User: The target is a host attachment protein from Luteolibacter, possibly a single domain of it.

Target sequence: MRPLPSILVVADRGKVLAYLTGEDDVPRLHATTTFKEGTEKISDLVTDQAGAFPTPGGHGTSSAERLPLKEELEARCIRQIASMIEEWLAMPGVTSWGLCAPSQIHGAILEQVSRDTLERLSSKVKKDLVNASPAEVREAFGAPATVSSHS

Starting minibinder: SLAEEVRRLHREVLRALREAFREAGGSRGGRRKLRAVRDDYARRYRTYRRRIAEARSPEERASIHRRMLMVPRYFRRYLLELIREYRAAR

Advisor: The structures and changes in binding described here are computational predictions, not experimental observations.

User: The first step is R51H, in the binder's second helix. What happens?

Advisor: It is predicted to improve binding greatly. R51 forms salt bridges with the target's D116 and E119, but also brings its positive charge near the target's R115. H51 rests against R115 and D116 and hydrogen-bonds to E119. Elsewhere, the binder's R50 gains a salt bridge with E119, and its R67 gains one with E86. A compact, mostly uncharged ring probably suits this patch of mixed charge by easing repulsion while keeping a polar contact. R51H becomes the running best.

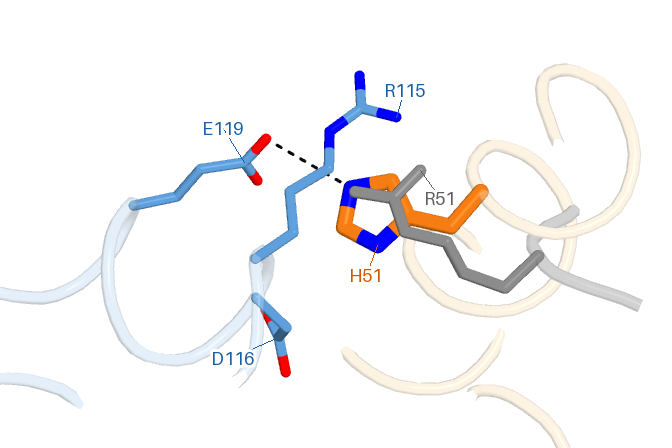
R51H beside the target's R115, D116 and E119, with the old side chain in gray, the new one in orange and target residues in blue. In every panel, a dashed line is a polar contact in that particular model; the text follows the consensus of the predictions, so the two can differ.

User: What about R44K, on the same helix?

Advisor: The predicted effect is strongly negative. R44 hydrogen-bonds to the backbone of the target's L89, M91 and V94, where a helix runs into a loop. K44 touches A90 but keeps only the V94 bond, and the binder's H51–E119 and R67–E86 links to the target also disappear. Arginine's broad guanidinium group may hold this site in a way lysine's single amino group cannot. R44 stays.

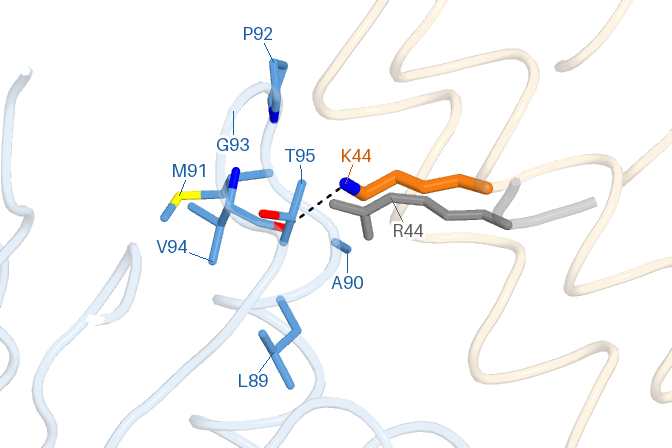
R44K with the target's L89 through T95.

User: How does R67M, in the third helix, fare?

Advisor: It is predicted to impair binding severely. R67 makes a salt bridge with the target's E86 and lies against S114. With methionine, the binder moves to a different pose, where M67 touches the target's I42. This suggests that R67 helps fix the binder's position, so it is retained.

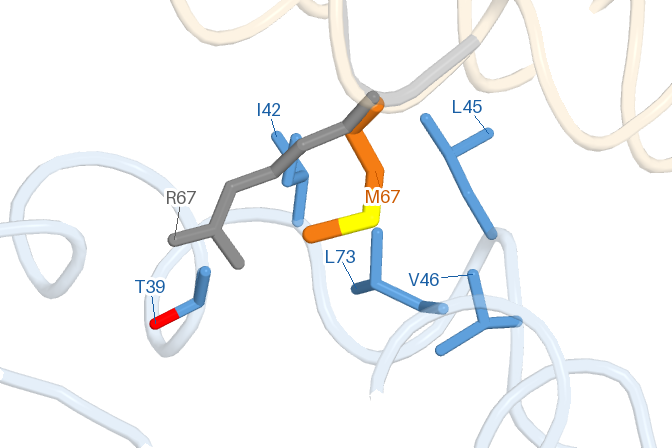
R67M near the target's T39, I42, L45, V46 and L73, with the old binder superimposed on the new pose.

User: And E54D, in the second helix?

Advisor: This mutation is predicted to be highly deleterious. Both E54 and D54 form a salt bridge with the target's R115, so the contacts do not explain the loss. Aspartate's shorter reach and weaker preference for helices are possible causes. The running best keeps E54.

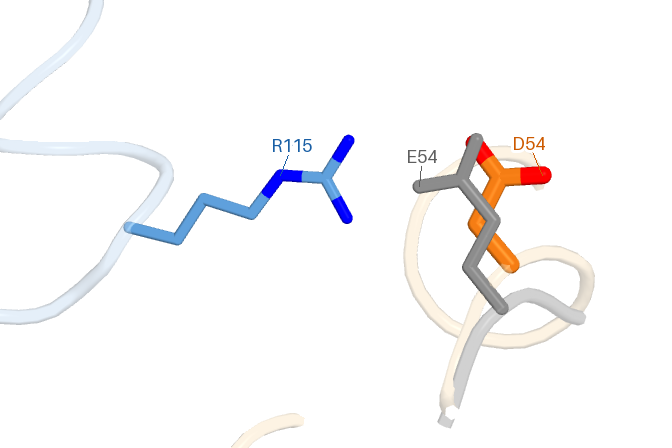
E54D with the target's R115.

User: What does D40S do, earlier in that helix?

Advisor: Binding is predicted to be greatly impaired. D40 hydrogen-bonds to the backbone of G93 in the target's loop. The serine variant cannot be placed reliably, so its contacts are unknown. Serine is shorter and uncharged, and may be unable to secure the loop as aspartate does. D40 stays.

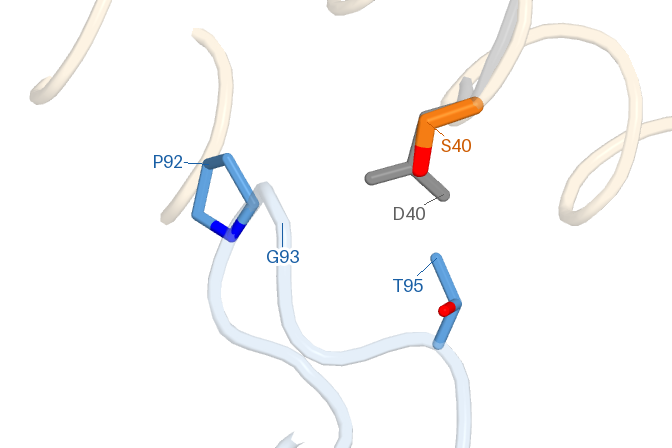
D40S near the target's P92, G93 and T95, with the variant superimposed on the earlier design's pose.

User: What happens with H51W?

Advisor: The predicted effect is large and negative. H51 sits against the target's R115 and D116 and bonds to E119, whereas the tryptophan variant has no dependable modelled position on the target. The double ring may be too bulky and hydrophobic for this charged surface. Histidine is kept.

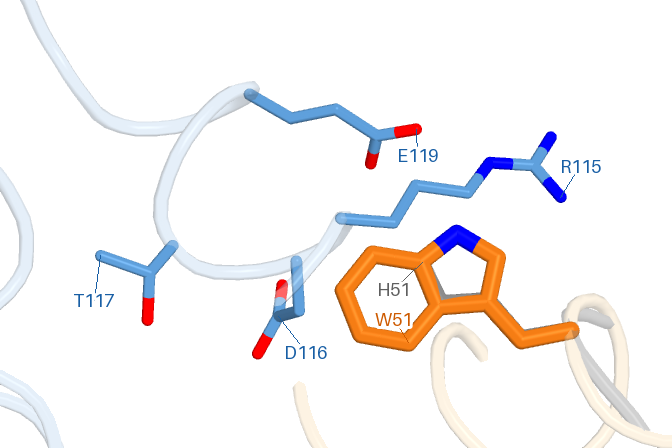
H51W near the target's R115, D116, T117 and E119, with the variant superimposed on the earlier design's pose.

User: Next is T47M, one helical turn before position 51.

Advisor: It is predicted to impair binding substantially. T47 only grazes the target's D116 and E119, and M47 grazes D116 alone. The larger changes involve its neighbors in the binder: R50 loses its salt bridge with E119, and H51 loses contact with R115 and its bond to E119. The longer side chain seems to disturb this polar cluster, so T47 remains.

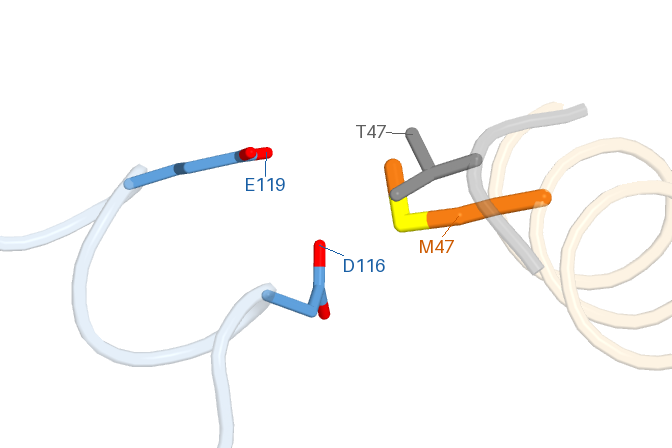
T47M with the target's D116 and E119.

User: How about M70Q, in the third helix?

Advisor: That is predicted to be deleterious. M70 lies against the target's E87 and A90, while Q70 only brushes them. The binder's Y74 gains a hydrogen bond to E87, but this apparently does not make up for losing methionine's nonpolar contact. M70 stays.

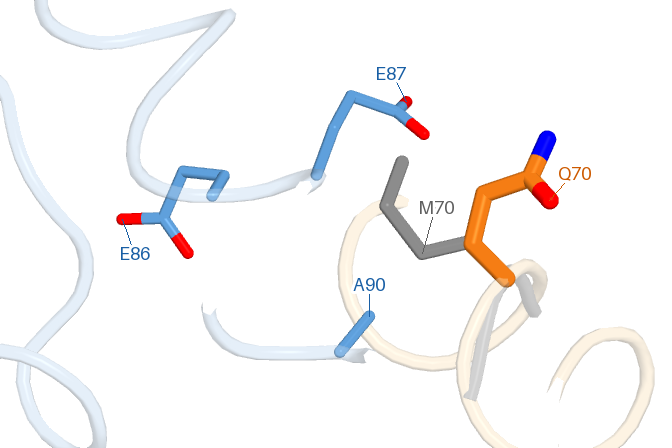
M70Q with the target's E86, E87 and A90.

User: What is the result of H51S?

Advisor: Binding is predicted to be severely impaired. Histidine's contacts with the target's R115, D116 and E119 vanish, and S51 makes no consistent contact in their place, although the binder's R44 now touches A90. Serine is probably too short to reach across, so being small and uncharged is not enough. H51 is retained.

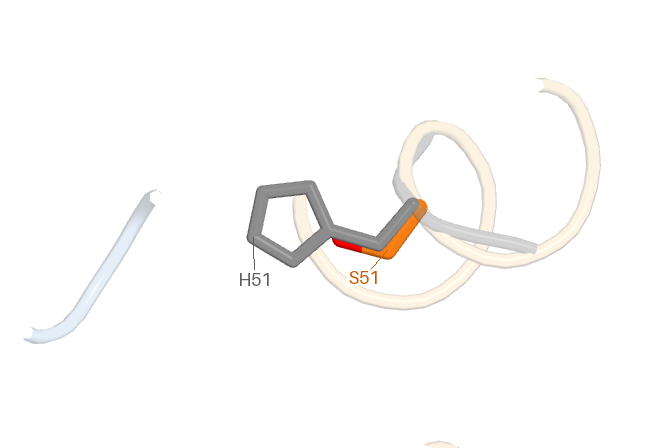
H51S with the old binder superimposed on the new pose and no target residue close enough to be drawn.

User: And H51D?

Advisor: The predicted effect is negative, though less so than with serine. D51 makes only glancing contact with the target's R115 and D116 and lacks histidine's bond to E119. The binder's R44 gains contact with A90, including a backbone hydrogen bond, while R67 loses its salt bridge with E86. A negative charge could suit R115 but repel D116 and E119. The running best still carries R51H alone.

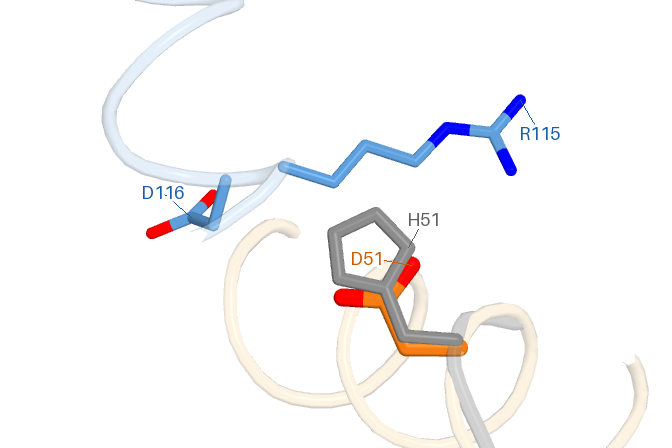
H51D near the target's R115 and D116, with the old binder superimposed on the new pose.

User: What does V6A, in the first helix, do?

Advisor: It is predicted to improve binding. Neither V6 nor A6 makes lasting contact with the target. The binder's R67, however, leaves the target's S114 and gains a salt bridge with D116, along with hydrogen bonds to T117 and the backbone of E86. Alanine favors helices and might let the binder settle differently, but the contacts do not show how the effect travels. V6A joins R51H in the running best.

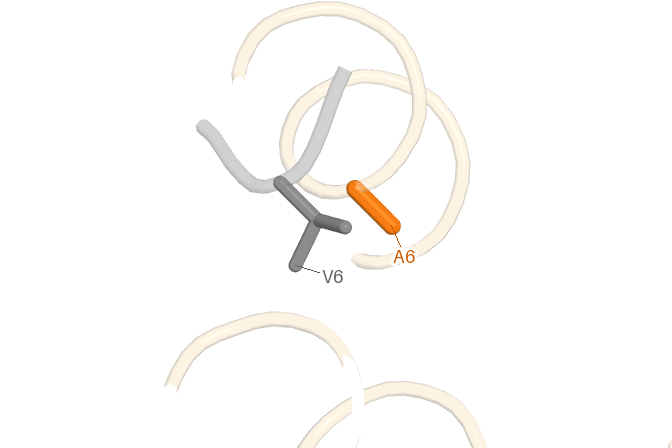
V6A, with no target residue close enough to be drawn.

User: How does R44K fare with V6A present?

Advisor: It is again predicted to be highly deleterious. This time K44 keeps arginine's hydrogen bonds to the backbone of the target's L89, M91 and V94, and R44's close approach to the positively charged R120 is gone. Yet the binder's H51 loses its hold on R115 and E119. Missing backbone bonds therefore cannot explain both lysine results. In both, H51 loses its bond to E119, hinting that R44 helps align the whole helix. R44 stays.

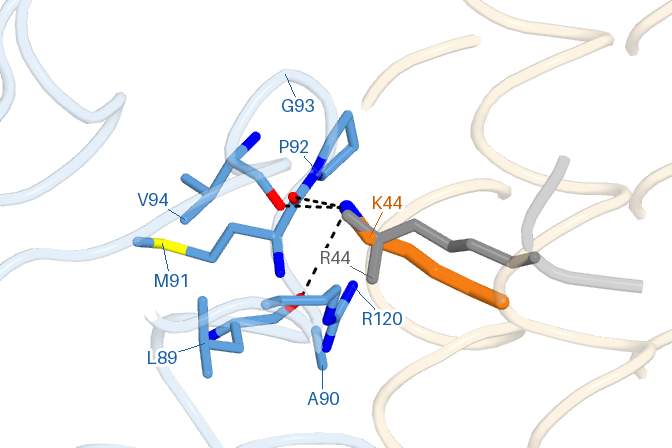
R44K with the target's L89 through V94 and R120.

User: What about H51R, restoring the original residue?

Advisor: The predicted effect is strongly negative. In the running best, H51 nestles against the target's R115, D116 and E119 and hydrogen-bonds to R115 and E119. R51 engages only D116, through a salt bridge. The binder's R50 moves away from R115 but loses its bridge to E119, and R67 returns to S114 and loses its backbone bond to E86. Histidine seems to fit the whole patch better, and it stays.

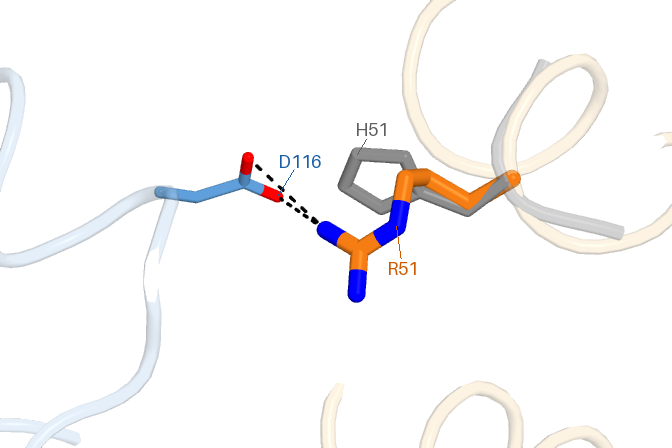
H51R near the target's D116, with the old binder superimposed on the new pose.

User: What happens with M70K?

Advisor: It is predicted to impair binding. M70 now rests against the target's A90, whereas K70 lies along E87 and forms a salt bridge with it. The binder's T47 also gains contact with D116. As with glutamine, a new polar link to E87 apparently counts for less than nonpolar contact with A90. Methionine is kept.

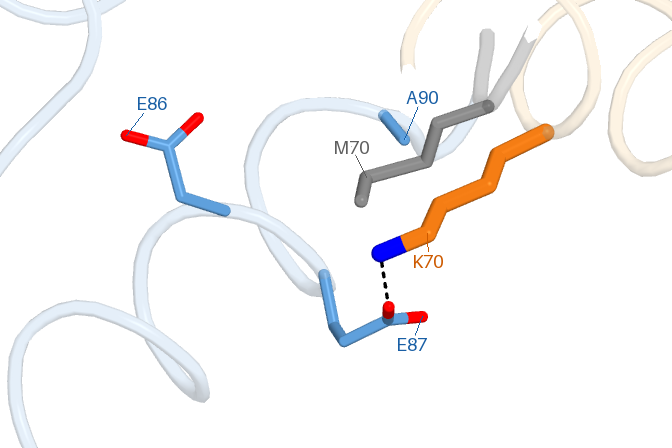
M70K with the target's E86, E87 and A90.

User: And R67L?

Advisor: This mutation is predicted to be very deleterious. R67 bridges the target's E86 and D116 and hydrogen-bonds to T117 and the E86 backbone. L67 merely touches D116, and the binder changes pose, as it does with methionine. A hydrocarbon side chain offers neither charge nor hydrogen bonds to this acidic site, which likely explains the loss. R67 remains.

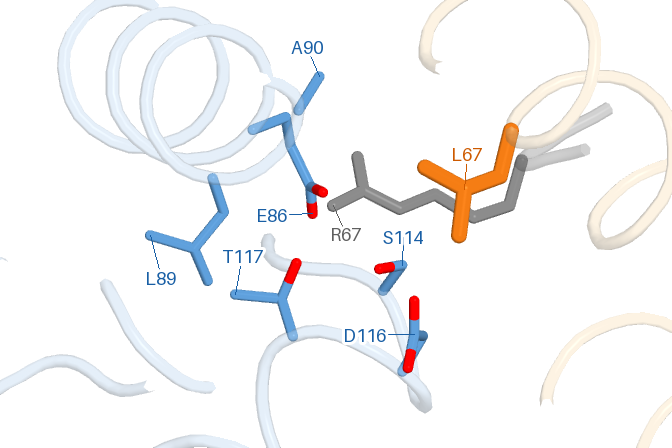
R67L with the target's E86, L89, A90, S114, D116 and T117.

User: How does R67Y compare with the running best?

Advisor: It is predicted to impair binding greatly. Y67 lies against the target's E86, S114 and D116 and hydrogen-bonds to D116 and R120, while the binder's M70 gains contact with E86. Arginine's salt bridges and its bonds to T117 and the E86 backbone are lost, however. Methionine, leucine and tyrosine all lack its positive charge, which suggests that filling the space is insufficient. R67 stays.

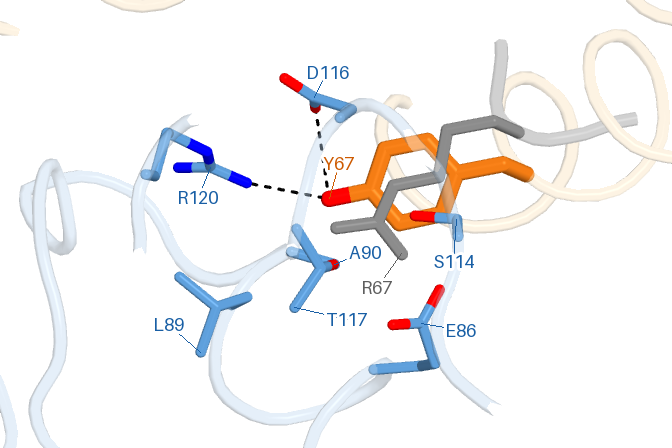
R67Y with the target's E86, L89, A90, S114, D116, T117 and R120.

User: What about F75Y, further along the third helix?

Advisor: The predicted effect is negative. Both rings rest against the target's P92, and the binder's R44 gains contact with A90, so the contacts give no clear reason. Tyrosine's hydroxyl may be awkward in this nonpolar spot. F75 is retained.

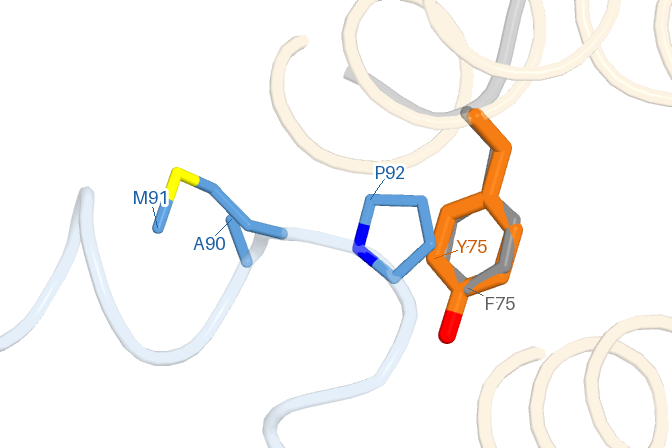
F75Y with the target's A90, M91 and P92.

User: Which design comes out best, and what does this target want from a binder?

Advisor: The best design carries R51H and V6A. It is predicted to improve binding greatly over the start, and its interface is modelled with confidence.

Final sequence: SLAEEARRLHREVLRALREAFREAGGSRGGRRKLRAVRDDYARRYRTYRRHIAEARSPEERASIHRRMLMVPRYFRRYLLELIREYRAAR

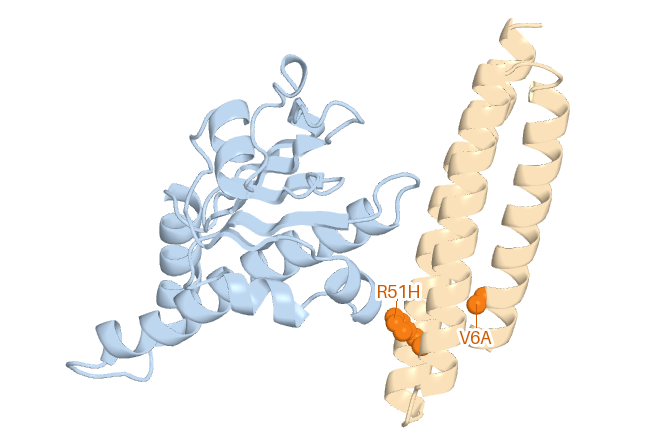
The whole final complex, with the target in pale blue, the binder in pale orange and the side chains that differ from the start as orange spheres.

The predictions favor a binder whose second helix grips the target's backbone: D40 bonds to G93, and R44 to L89, M91 and V94. Further along, they favor histidine at 51 against the target's mixed charges at R115, D116 and E119, flanked by E54 pairing with R115 and R50 with E119. Threonine at 47 appears to leave that cluster undisturbed.

On the binder's third helix, they favor arginine at 67 between the target's acidic E86 and D116, followed by a largely nonpolar face. M70 and V71 cover the target's A90, Y74 spans E87, A90 and M91, and F75 and Y78 meet P92. The roles of R50, V71, Y74 and Y78 rest on modelled contacts alone, since none is mutated. Away from the interface, alanine is preferred to valine at 6.

The predictions disfavor arginine, tryptophan, serine or aspartate at 51, uncharged replacements at 67, polar ones at 70, serine at 40 and methionine at 47. Even the conservative mutations R44K, E54D and F75Y are predicted to impair binding, so side-chain length and shape appear to matter here alongside charge.